The target is an ADF-H domain-containing protein from Cryptophyceae.

Target sequence: MASGVGVADDCVSVFNDLKLKHSMKYIVYNMNDKMTEIQVMKTGGKEATYEEFLKELPENDCRYGVFDVEYTDPKTKASRNKIAFFIWCPDTAKVRTKMIFASSKDELKKRLVGIACEVQGSDAGDVALETVVDRLQQI

Starting binder sequence: QFFYTEKEFRFNYRLFEEARRYFERNRRSGGGDSEFDREAYEYFRDFMREFRRQYRRYLRRQQ

A model of the two together, with the target as the first chain:
């Protein structure tokens, strides 16, 4: 248990629905109370906004997330969608929680095929939409 | 490759340093090592060792 955190089966299946069916804009993941398994905490439907996603990132606790980001490709001017992965570890979260989230991230992320970029957030500036879009436009 | 950048390294490294200071403070205050504190530190230390190994490989490929 101390060497790894599990990933609940629906973490991957819900992500694949987002990626392949475009059925939702975001997924928020947390861990169970014992911190032994990553689980789906909440999803946002097709019309969910980035602002609604940000409300799911608390000041005092950690989350993982994905958001299906729409942006304009600066070279072609075409509208594009790319999936961004988030690790949210604000400074006021408990050290144990932050350690577990940082060390478990790759177990989740490696199963979520098709993520275009990873965003690390400790405060609102880190996860501001313009910051995320800027990264996606550079790839 | 650029998604695993200096930003990503600094984020993880900052958390590792916070964890190290946390364990040093807890050991120095004489409360005895709790099973939780020791297991959490060893787990995170092993994670960070592997992260640093992978990051060094990444940097060598940039040469």
């Amino acid at each position: 248990m101390a060497s790894g955190v599990g990933v609940a089966d629906d973490c991957v299946s819900v992500f694949n629905d987002l990626k392949l069916k475009h059925s939702m804009k975001y997924i928020v993941y947390n861990m169970n109370d014992k911190m032994t398994e990553i689980q789906v905490m909440k999803t946002g439907g097709k019309e969910a906004t980035y602002e609604e996603f940000l409300k799911e990132l608390p000041e005092n606790d950690c989350r993982y997330g994905v958001f299906d980001v729409e942006y304009t490709d600066p070279k072609t001017k075409a509208s594009r969608n790319k999936i961004a992965f988030f690790i949210w570890c604000p400074d006021t979260a408990k050290v144990r929680t932050k350690m577990i989230f940082a060390s478990s991230k790759d177990e989740l992320k490696k199963r979520l095929v098709g993520i275009a970029c990873e965003v690390q957030g400790s405060d609102a500036g880190d996860v501001a939409l313009e910051t995320v879009v800027d990264r996606l436009q550079q790839i | 490759q650029f998604f695993y950048t200096e930003k990503e390294f600094r984020f993880n490294y900052r958390l590792f340093e916070e964890a190290r200071r946390y364990f040093e403070r807890n050991r120095r205050s004489g409360g005895g090592d709790s099973e939780f504190d020791r297991e959490a530190y060893e787990y995170f230390r092993d994670f960070m060792r592997e992260f640093r190994r992978q990051y060094r490989r990444y940097l060598r490929r940039q040469q």

All structures and effects here come from computed predictions, not from measurements.

## Mutant 1

Q: In the binder's first helix, Phe11 rests against target Ile87, Cys89 and Gln120, and Ala19 against target Met99. Is Phe11→Tyr with Ala19→His a predicted upgrade?

A: No, a downgrade. The mutant cannot be placed on the target with confidence, so its contacts offer no explanation. The starting binder remains the parent sequence.

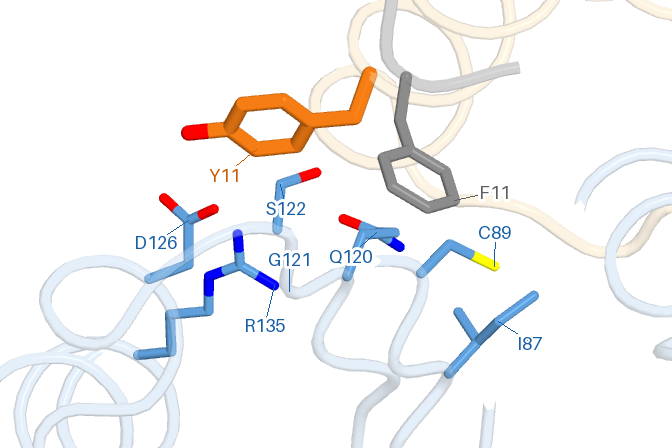
Phe11→Tyr, laid onto the parent's pose near target Ile87, Cys89 and Gln120, with the old side chain gray, the new one orange and target residues blue. Each close-up shows one of several predicted models, with close polar atoms joined by dashes; a bond that most other predictions lack is treated as absent in the text.

## Mutant 2

Q: Binder Glu8 sits near the similarly charged target Glu118, while Phe36, in the second helix, grazes target Arg96. What happens to predicted affinity with Glu8→Asp and Phe36→Gln?

A: It rises, and this mutant becomes the parent sequence. Asp8 meets target Gln120 and forms a salt bridge with Arg135, while Gln36 hydrogen-bonds to target Arg96 and the Met35 backbone. Relieving repulsion and giving Arg96 a polar partner may both help.

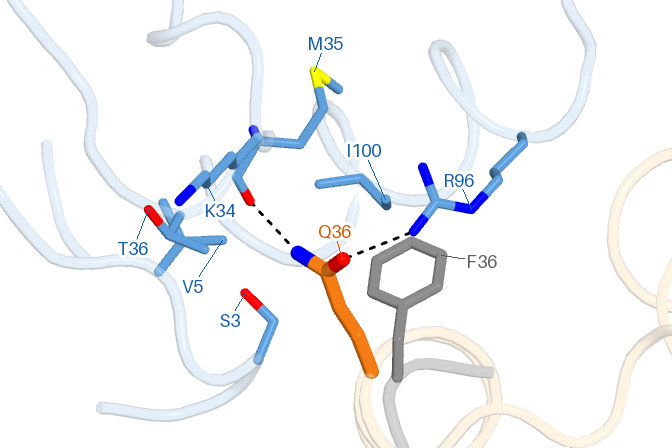
Phe36→Gln near target Met35 and Arg96, with the earlier binder laid onto the mutant's pose.

## Mutant 3

Q: Phe44, in the binder's second helix, lies against target Ala102. Could you tell me whether Phe44→His tends to improve or spoil predicted binding?

A: It tends to spoil it. His44 touches target Met99 and Ala102 and even hydrogen-bonds to the Met99 backbone. That bond may not repay the cost of putting a polar ring on a nonpolar patch.

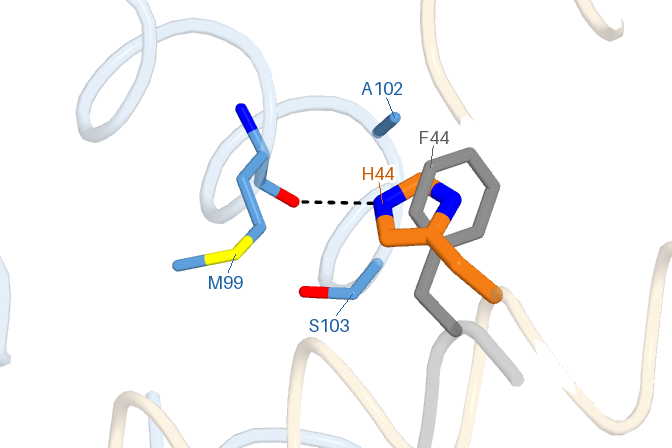
Phe44→His beside target Met99, Ala102 and Ser103.

## Mutant 4

Q: Phe2, in the binder's opening loop, leans on target Lys109 and Glu118. Is predicted binding preserved with Phe2→Ile?

A: No, it is reduced. Ile2 only brushes target Asp106, the binder shifts, and its Asp8 loses the salt bridge to target Arg135. The flat ring may steady this end better than a shorter, branched side chain.

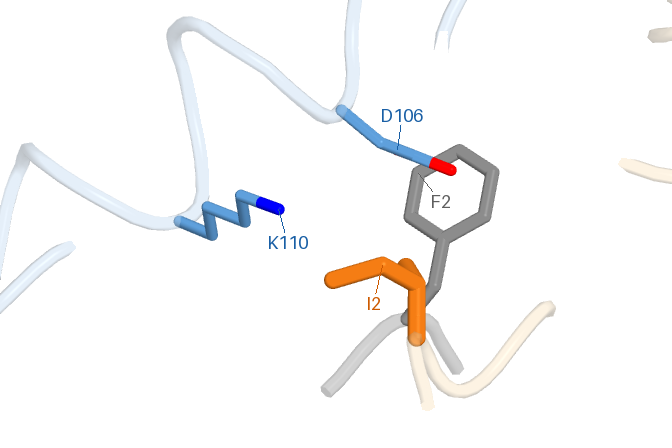
Phe2→Ile near target Asp106 and Lys110, with the parent laid onto the mutant's pose.

## Mutant 5

Q: Asn12, in the binder's first helix, hydrogen-bonds to target Gln120. Do the predictions support taking Asn12→Tyr into affinity maturation?

A: Yes, it seems to boost binding greatly, and this mutant becomes the parent sequence. Tyr12 nestles against target Ala102, Lys105 and Gln120 and hydrogen-bonds to Glu118. Binder Tyr4 and Asp8 also gain hydrogen bonds, to target Lys105 and Gln120 respectively. Tyrosine probably suits this mixed surface because its ring covers nonpolar atoms while its hydroxyl reaches a polar partner.

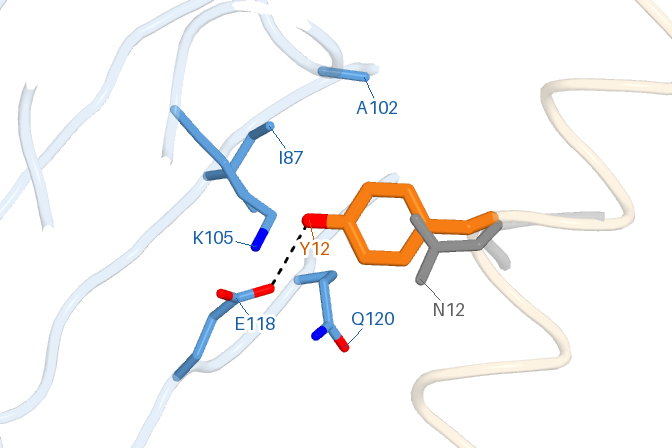
Asn12→Tyr among target Ala102, Lys105, Glu118 and Gln120.

## Mutant 6

Q: Binder Phe11 contacts target Gln120, and Asp37, in the second helix, forms a salt bridge with target Arg96. Hypothetically, would Phe11→Asn with Asp37→His make predicted binding worse or better?

A: Much worse. Asn11 still reaches Gln120, but His37 hardly meets Arg96, and binder Asp8 loses its hold on target Gln120. Losing the ring, the negative charge or both could be responsible.

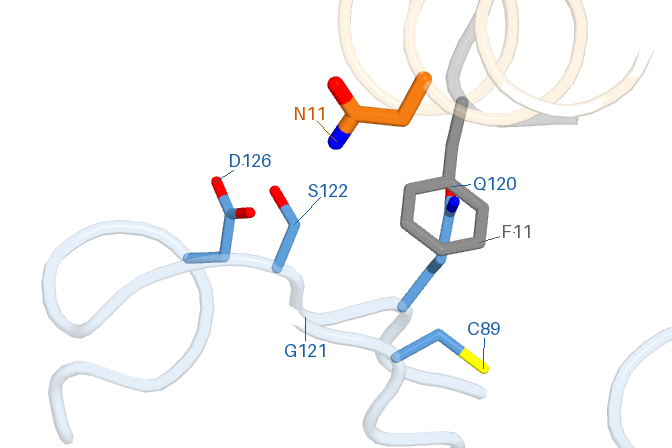
Phe11→Asn near target Cys89, Gln120 and Gly121.

## Mutant 7

Q: Glu18, in the binder's first helix, touches target Val95 and pairs with Lys98, while binder Asp37 pairs with target Arg96. Is Glu18→Asp with Asp37→Gln a predicted upgrade?

A: No, a large downgrade. Asp18 keeps its partners, whereas the neutral Gln37 finds no stable contact. The missing Arg96 salt bridge is the visible suspect, but the shorter acid at position 18 could also matter.

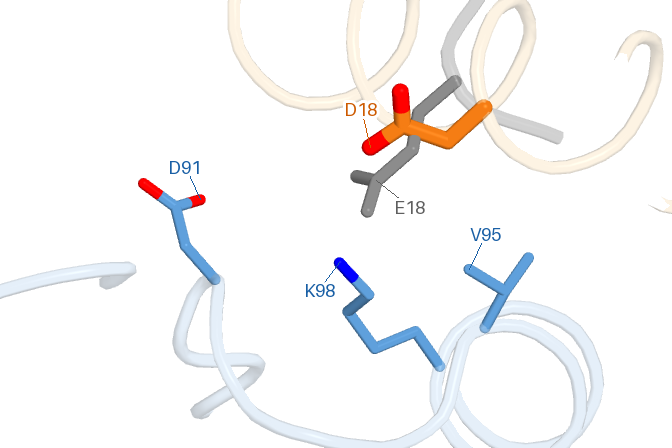
Glu18→Asp near target Asp91, Val95 and Lys98.

## Mutant 8

Q: Binder Gln1 has no consistent target contact, while Asp8 hydrogen-bonds to target Gln120 and pairs with Arg135. What happens to predicted affinity with Gln1→Leu and Asp8→His?

A: It falls. Leu1 merely skims target Gln138. His8 keeps a hydrogen bond to Gln120 and touches target Glu118, but cannot replace the salt bridge, which suggests that negative charge is useful here.

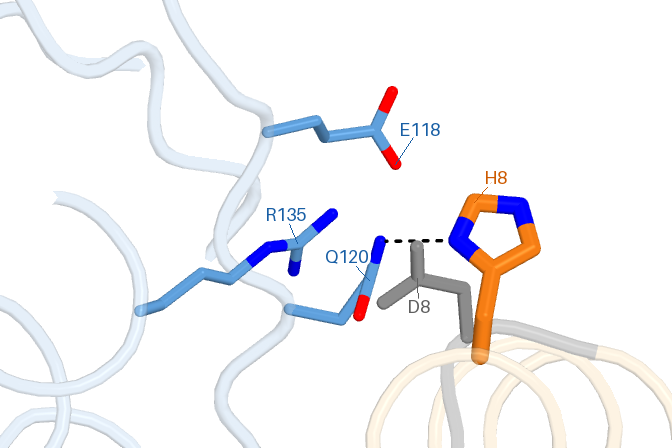
Asp8→His near target Glu118, Gln120 and Arg135.

## Mutant 9

Q: Binder Ala19 sits against Met99 on a target helix. Could you say whether Ala19→Arg tends to improve or spoil predicted binding?

A: It tends to spoil it badly. Arg19 still touches Met99, so the contacts explain little. A long, charged side chain may be hard to accommodate on this nonpolar surface, and the earlier mutant containing His19 is consistent with a preference for something small.

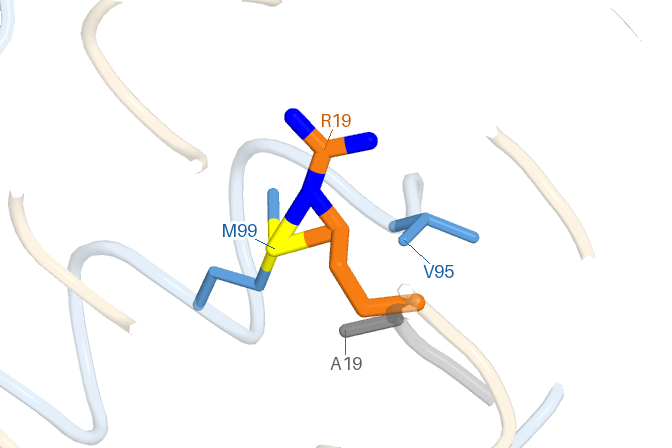
Ala19→Arg beside target Val95 and Met99.

## Mutant 10

Q: In the binder's second helix, Asp33 has no lasting target contact, while Phe44 covers target Met99 and Ala102. Is predicted binding preserved with Asp33→Glu and Phe44→Trp?

A: No, it is reduced. Glu33 finds no partner either, and Trp44 trades Met99 for target Ser103. Binder Tyr12 and Ala40 lose touch with target Ala102 and Ile100, respectively, so the larger ring may disturb the surrounding fit.

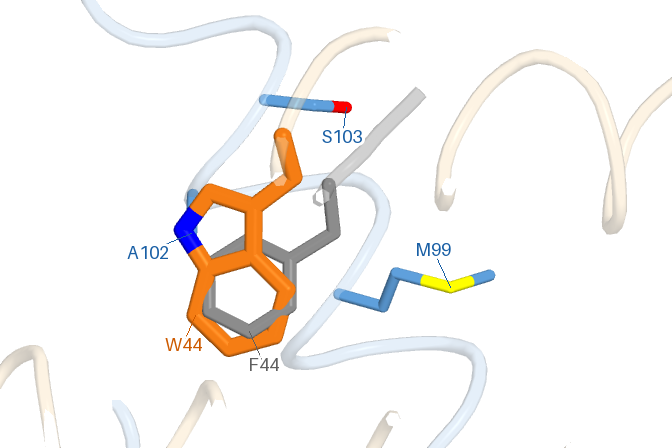
Phe44→Trp beside target Met99, Ala102 and Ser103.

## Mutant 11

Q: Tyr4, in the binder's opening loop, hydrogen-bonds to target Lys105, and binder Asp37 pairs with target Arg96. On the predictions, should Tyr4→Ser with Asp37→Leu go into affinity maturation?

A: No, the pair seems to undermine binding. Ser4 only grazes target Arg135, and Leu37 only grazes target Met99. Serine probably lacks the reach for Lys105 and leucine cannot form a salt bridge, but their separate costs are unknown.

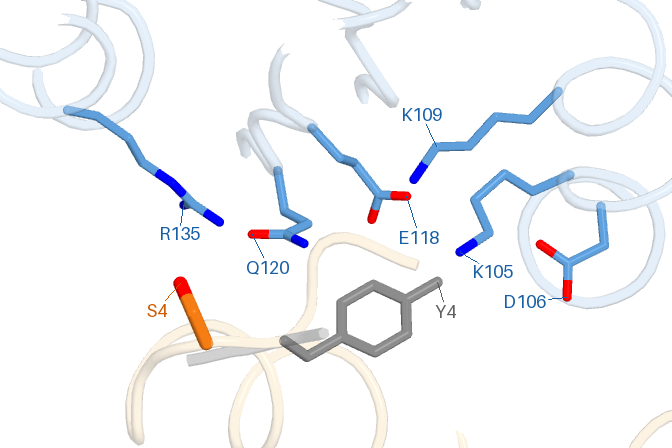
Tyr4→Ser near target Lys105, Glu118 and Arg135.

## Mutant 12

Q: Ala40, in the binder's second helix, tucks against target Arg96, Met99 and Ile100. Hypothetically, would Ala40→Ile make predicted binding worse or better?

A: Worse. Ile40 retains only Ile100, and binder Gln36 and Phe47 lose packing against target Arg96 and Ser103, respectively. The added bulk probably keeps the helix from settling closely.

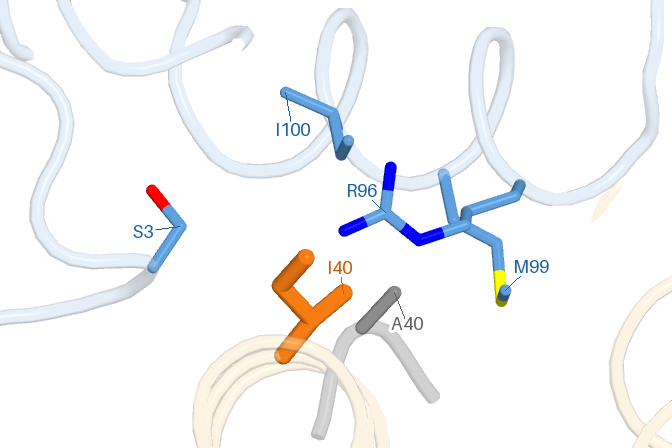
Ala40→Ile among target Arg96, Met99 and Ile100.

## Mutant 13

Q: Binder Asp33 makes no stable target contact, while Gln36 lies along target Arg96 and hydrogen-bonds to it. Is Asp33→Glu with Gln36→Lys a predicted upgrade?

A: Yes, an upgrade, and this mutant becomes the parent sequence. Glu33 forms a salt bridge and a backbone hydrogen bond with Arg96, while Lys36 stays against it without hydrogen-bonding. The longer acid may reach Arg96 more easily. However, Glu33 made no such contact alongside Trp44, so context seems to matter and the credit belongs to the pair.

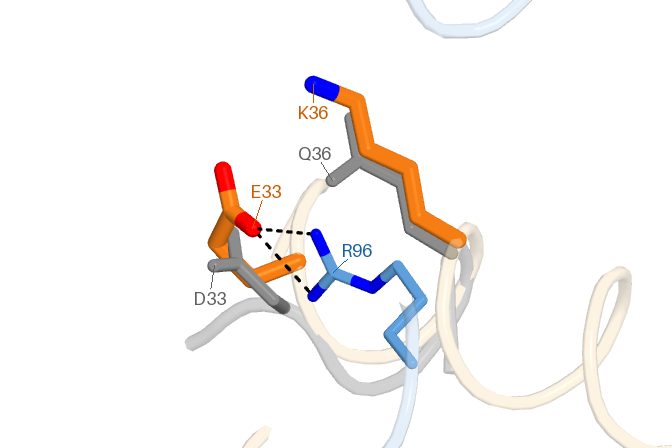
Gln36→Lys and Asp33→Glu beside target Arg96.

## Mutant 14

Q: Phe3, in the binder's opening loop, makes only glancing contact with target Arg135. What happens to predicted affinity with Phe3→Pro?

A: It falls sharply. Pro3 has no consistent target contact, and distant binder residues Glu33 and Lys36 lose their hold on target Arg96. Proline restricts the backbone, so it may reshape the loop and alter how the whole binder sits.

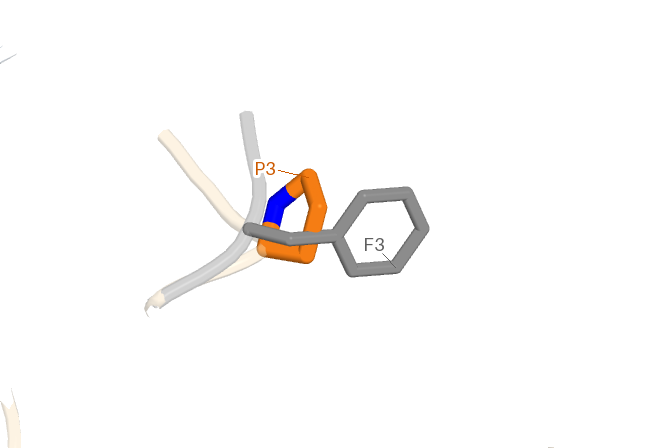
Phe3→Pro, with no target residue near enough to be drawn.

## Mutant 15

Q: Binder Glu18 touches target Val95 and pairs with Lys98, while Phe44 covers target Met99 and Ala102. Could you tell me whether Glu18→Gln with Phe44→Arg tends to improve or spoil predicted binding?

A: It tends to spoil it severely. Gln18 stays on Val95 but offers Lys98 a hydrogen bond in place of the salt bridge, and Arg44 keeps only Met99. Binder Glu33 also releases target Arg96. Removing a paired charge and placing another on a nonpolar patch could both be costly.

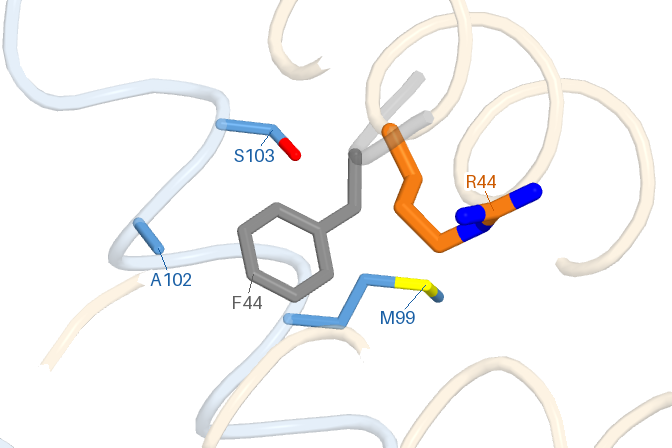
Phe44→Arg beside target Met99, Ala102 and Ser103.

## Mutant 16

Q: Leu15, in the binder's first helix, rests on target Lys98, and Tyr43, in the second, on target Ala2 and Ser3. Is predicted binding preserved with Leu15→Asp and Tyr43→Asn?

A: No, it is greatly reduced. Asp15 gains a salt bridge with Lys98 but sits near the negative target Asp91, and Asn43 scarcely reaches target Ser103. Binder Glu18 and Tyr22 both leave target Val95. Repulsion and lost packing plausibly outweigh the new charge pair.

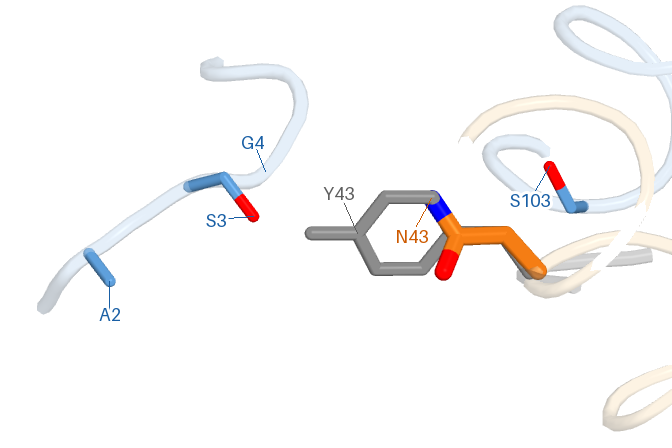
Tyr43→Asn near target Ala2, Ser3 and Ser103.

## Mutant 17

Q: Binder Glu18 contacts target Val95 and Lys98, and Tyr41, in the second helix, touches target Met99. Do the predictions support taking Glu18→Asp with Tyr41→Leu into affinity maturation?

A: No, the pair seems to undermine binding heavily. Asp18 keeps the Lys98 salt bridge but leaves Val95, Leu41 has no stable target contact, and binder Glu33 loses target Arg96. Both replacements may be too short, although Asp18 did reach Val95 in an earlier mutant.

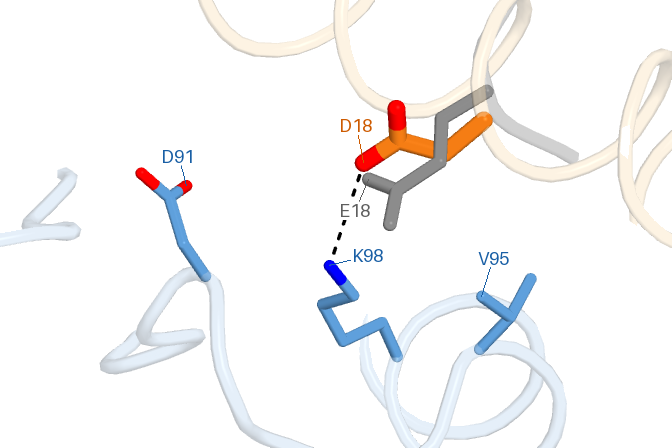
Glu18→Asp beside target Asp91, Val95 and Lys98.

## Mutant 18

Q: Thr5, in the loop just before the binder's first helix, brushes target Arg135. Hypothetically, would Thr5→Glu make predicted binding worse or better?

A: Worse. Glu5 only skims target Arg135 and Gln138, forming no salt bridge. Binder Phe2 loses target Glu118, and Glu33 loses target Arg96. Threonine often caps the start of a helix, so its value may be structural.

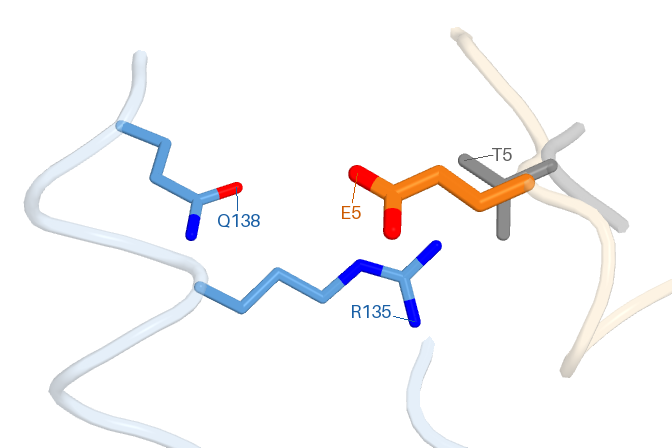
Thr5→Glu near target Arg135 and Gln138.

## Mutant 19

Q: Binder Thr5 lightly contacts target Arg135, while Phe44 covers target Met99 and Ala102. Is Thr5→Tyr with Phe44→Met a predicted upgrade?

A: No, a large downgrade. Tyr5 lies against Arg135 and hydrogen-bonds to target Gln138, while Met44 trades Met99 for target Ser103. Binder Phe2 leaves target Cys117 and Glu118, and Asp8 loses its hydrogen bond to target Gln120. The new contacts apparently do not make up for those lost, and either mutation could be responsible.

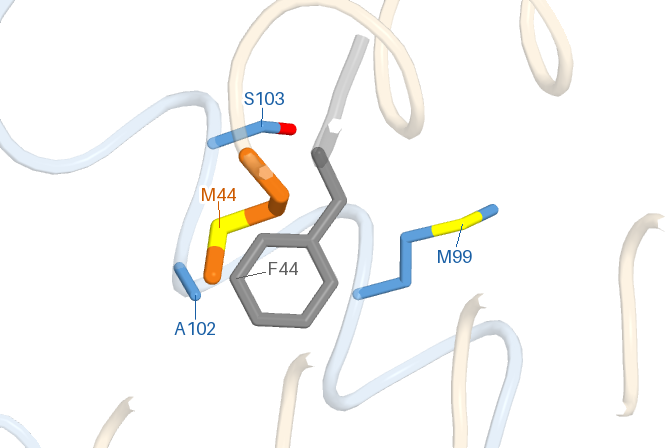
Phe44→Met beside target Met99, Ala102 and Ser103.

## What the target wants

The best design overall is mutant 13, which carries Glu8→Asp, Asn12→Tyr, Asp33→Glu and Phe36→Lys relative to the start. It is predicted to bind far better than the starting binder, with a confidently modelled interface.

Final binder sequence: QFFYTEKDFRFYYRLFEEARRYFERNRRSGGGESEKDREAYEYFRDFMREFRRQYRRYLRRQQ

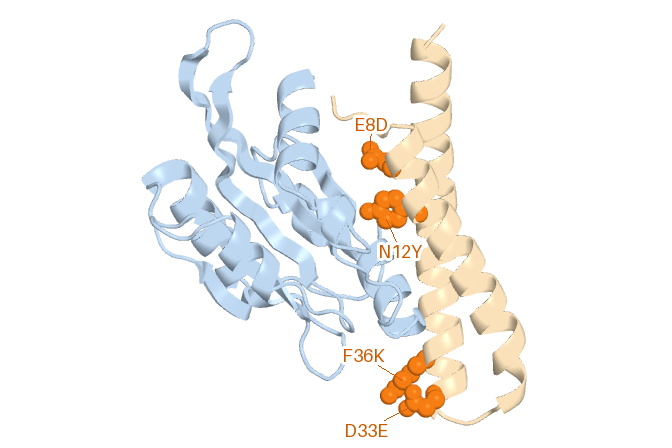
The final complex, with the target pale blue, the binder pale orange and the side chains that differ from the start as orange spheres.

The predictions favor aromatic side chains around the target's strand residues Cys117 to Gly121 and the neighboring Lys105. The clearest case is binder Tyr12, which combines packing with a hydrogen bond to target Glu118. Binder Phe2, Tyr4 and Phe11 complete this region.

Along the target helix from Val95 to Ser103, they favor a close, largely nonpolar fit. That means small alanines at binder positions 19 and 40, leucine at 15, and phenylalanine at 44, where every mutant with a replacement fares worse. Binder Tyr22, Tyr41 and Phe47 extend this surface, and Tyr43 covers target Ala2 and Ser3.

They also favor acids facing the target's positive charges: binder Asp8 for Arg135, Glu18 for Lys98, and Glu33 and Asp37, with Lys36 alongside, for Arg96. This evidence comes from paired mutations, so each acid's own contribution is uncertain.

The predictions argue against bulk at binder positions 19 and 40, polar or charged groups on the target's Met99 and Ala102 patch, and probably an acid close to target Asp91. They also favor leaving binder Phe3 and Thr5 alone, even though both make little contact with the target.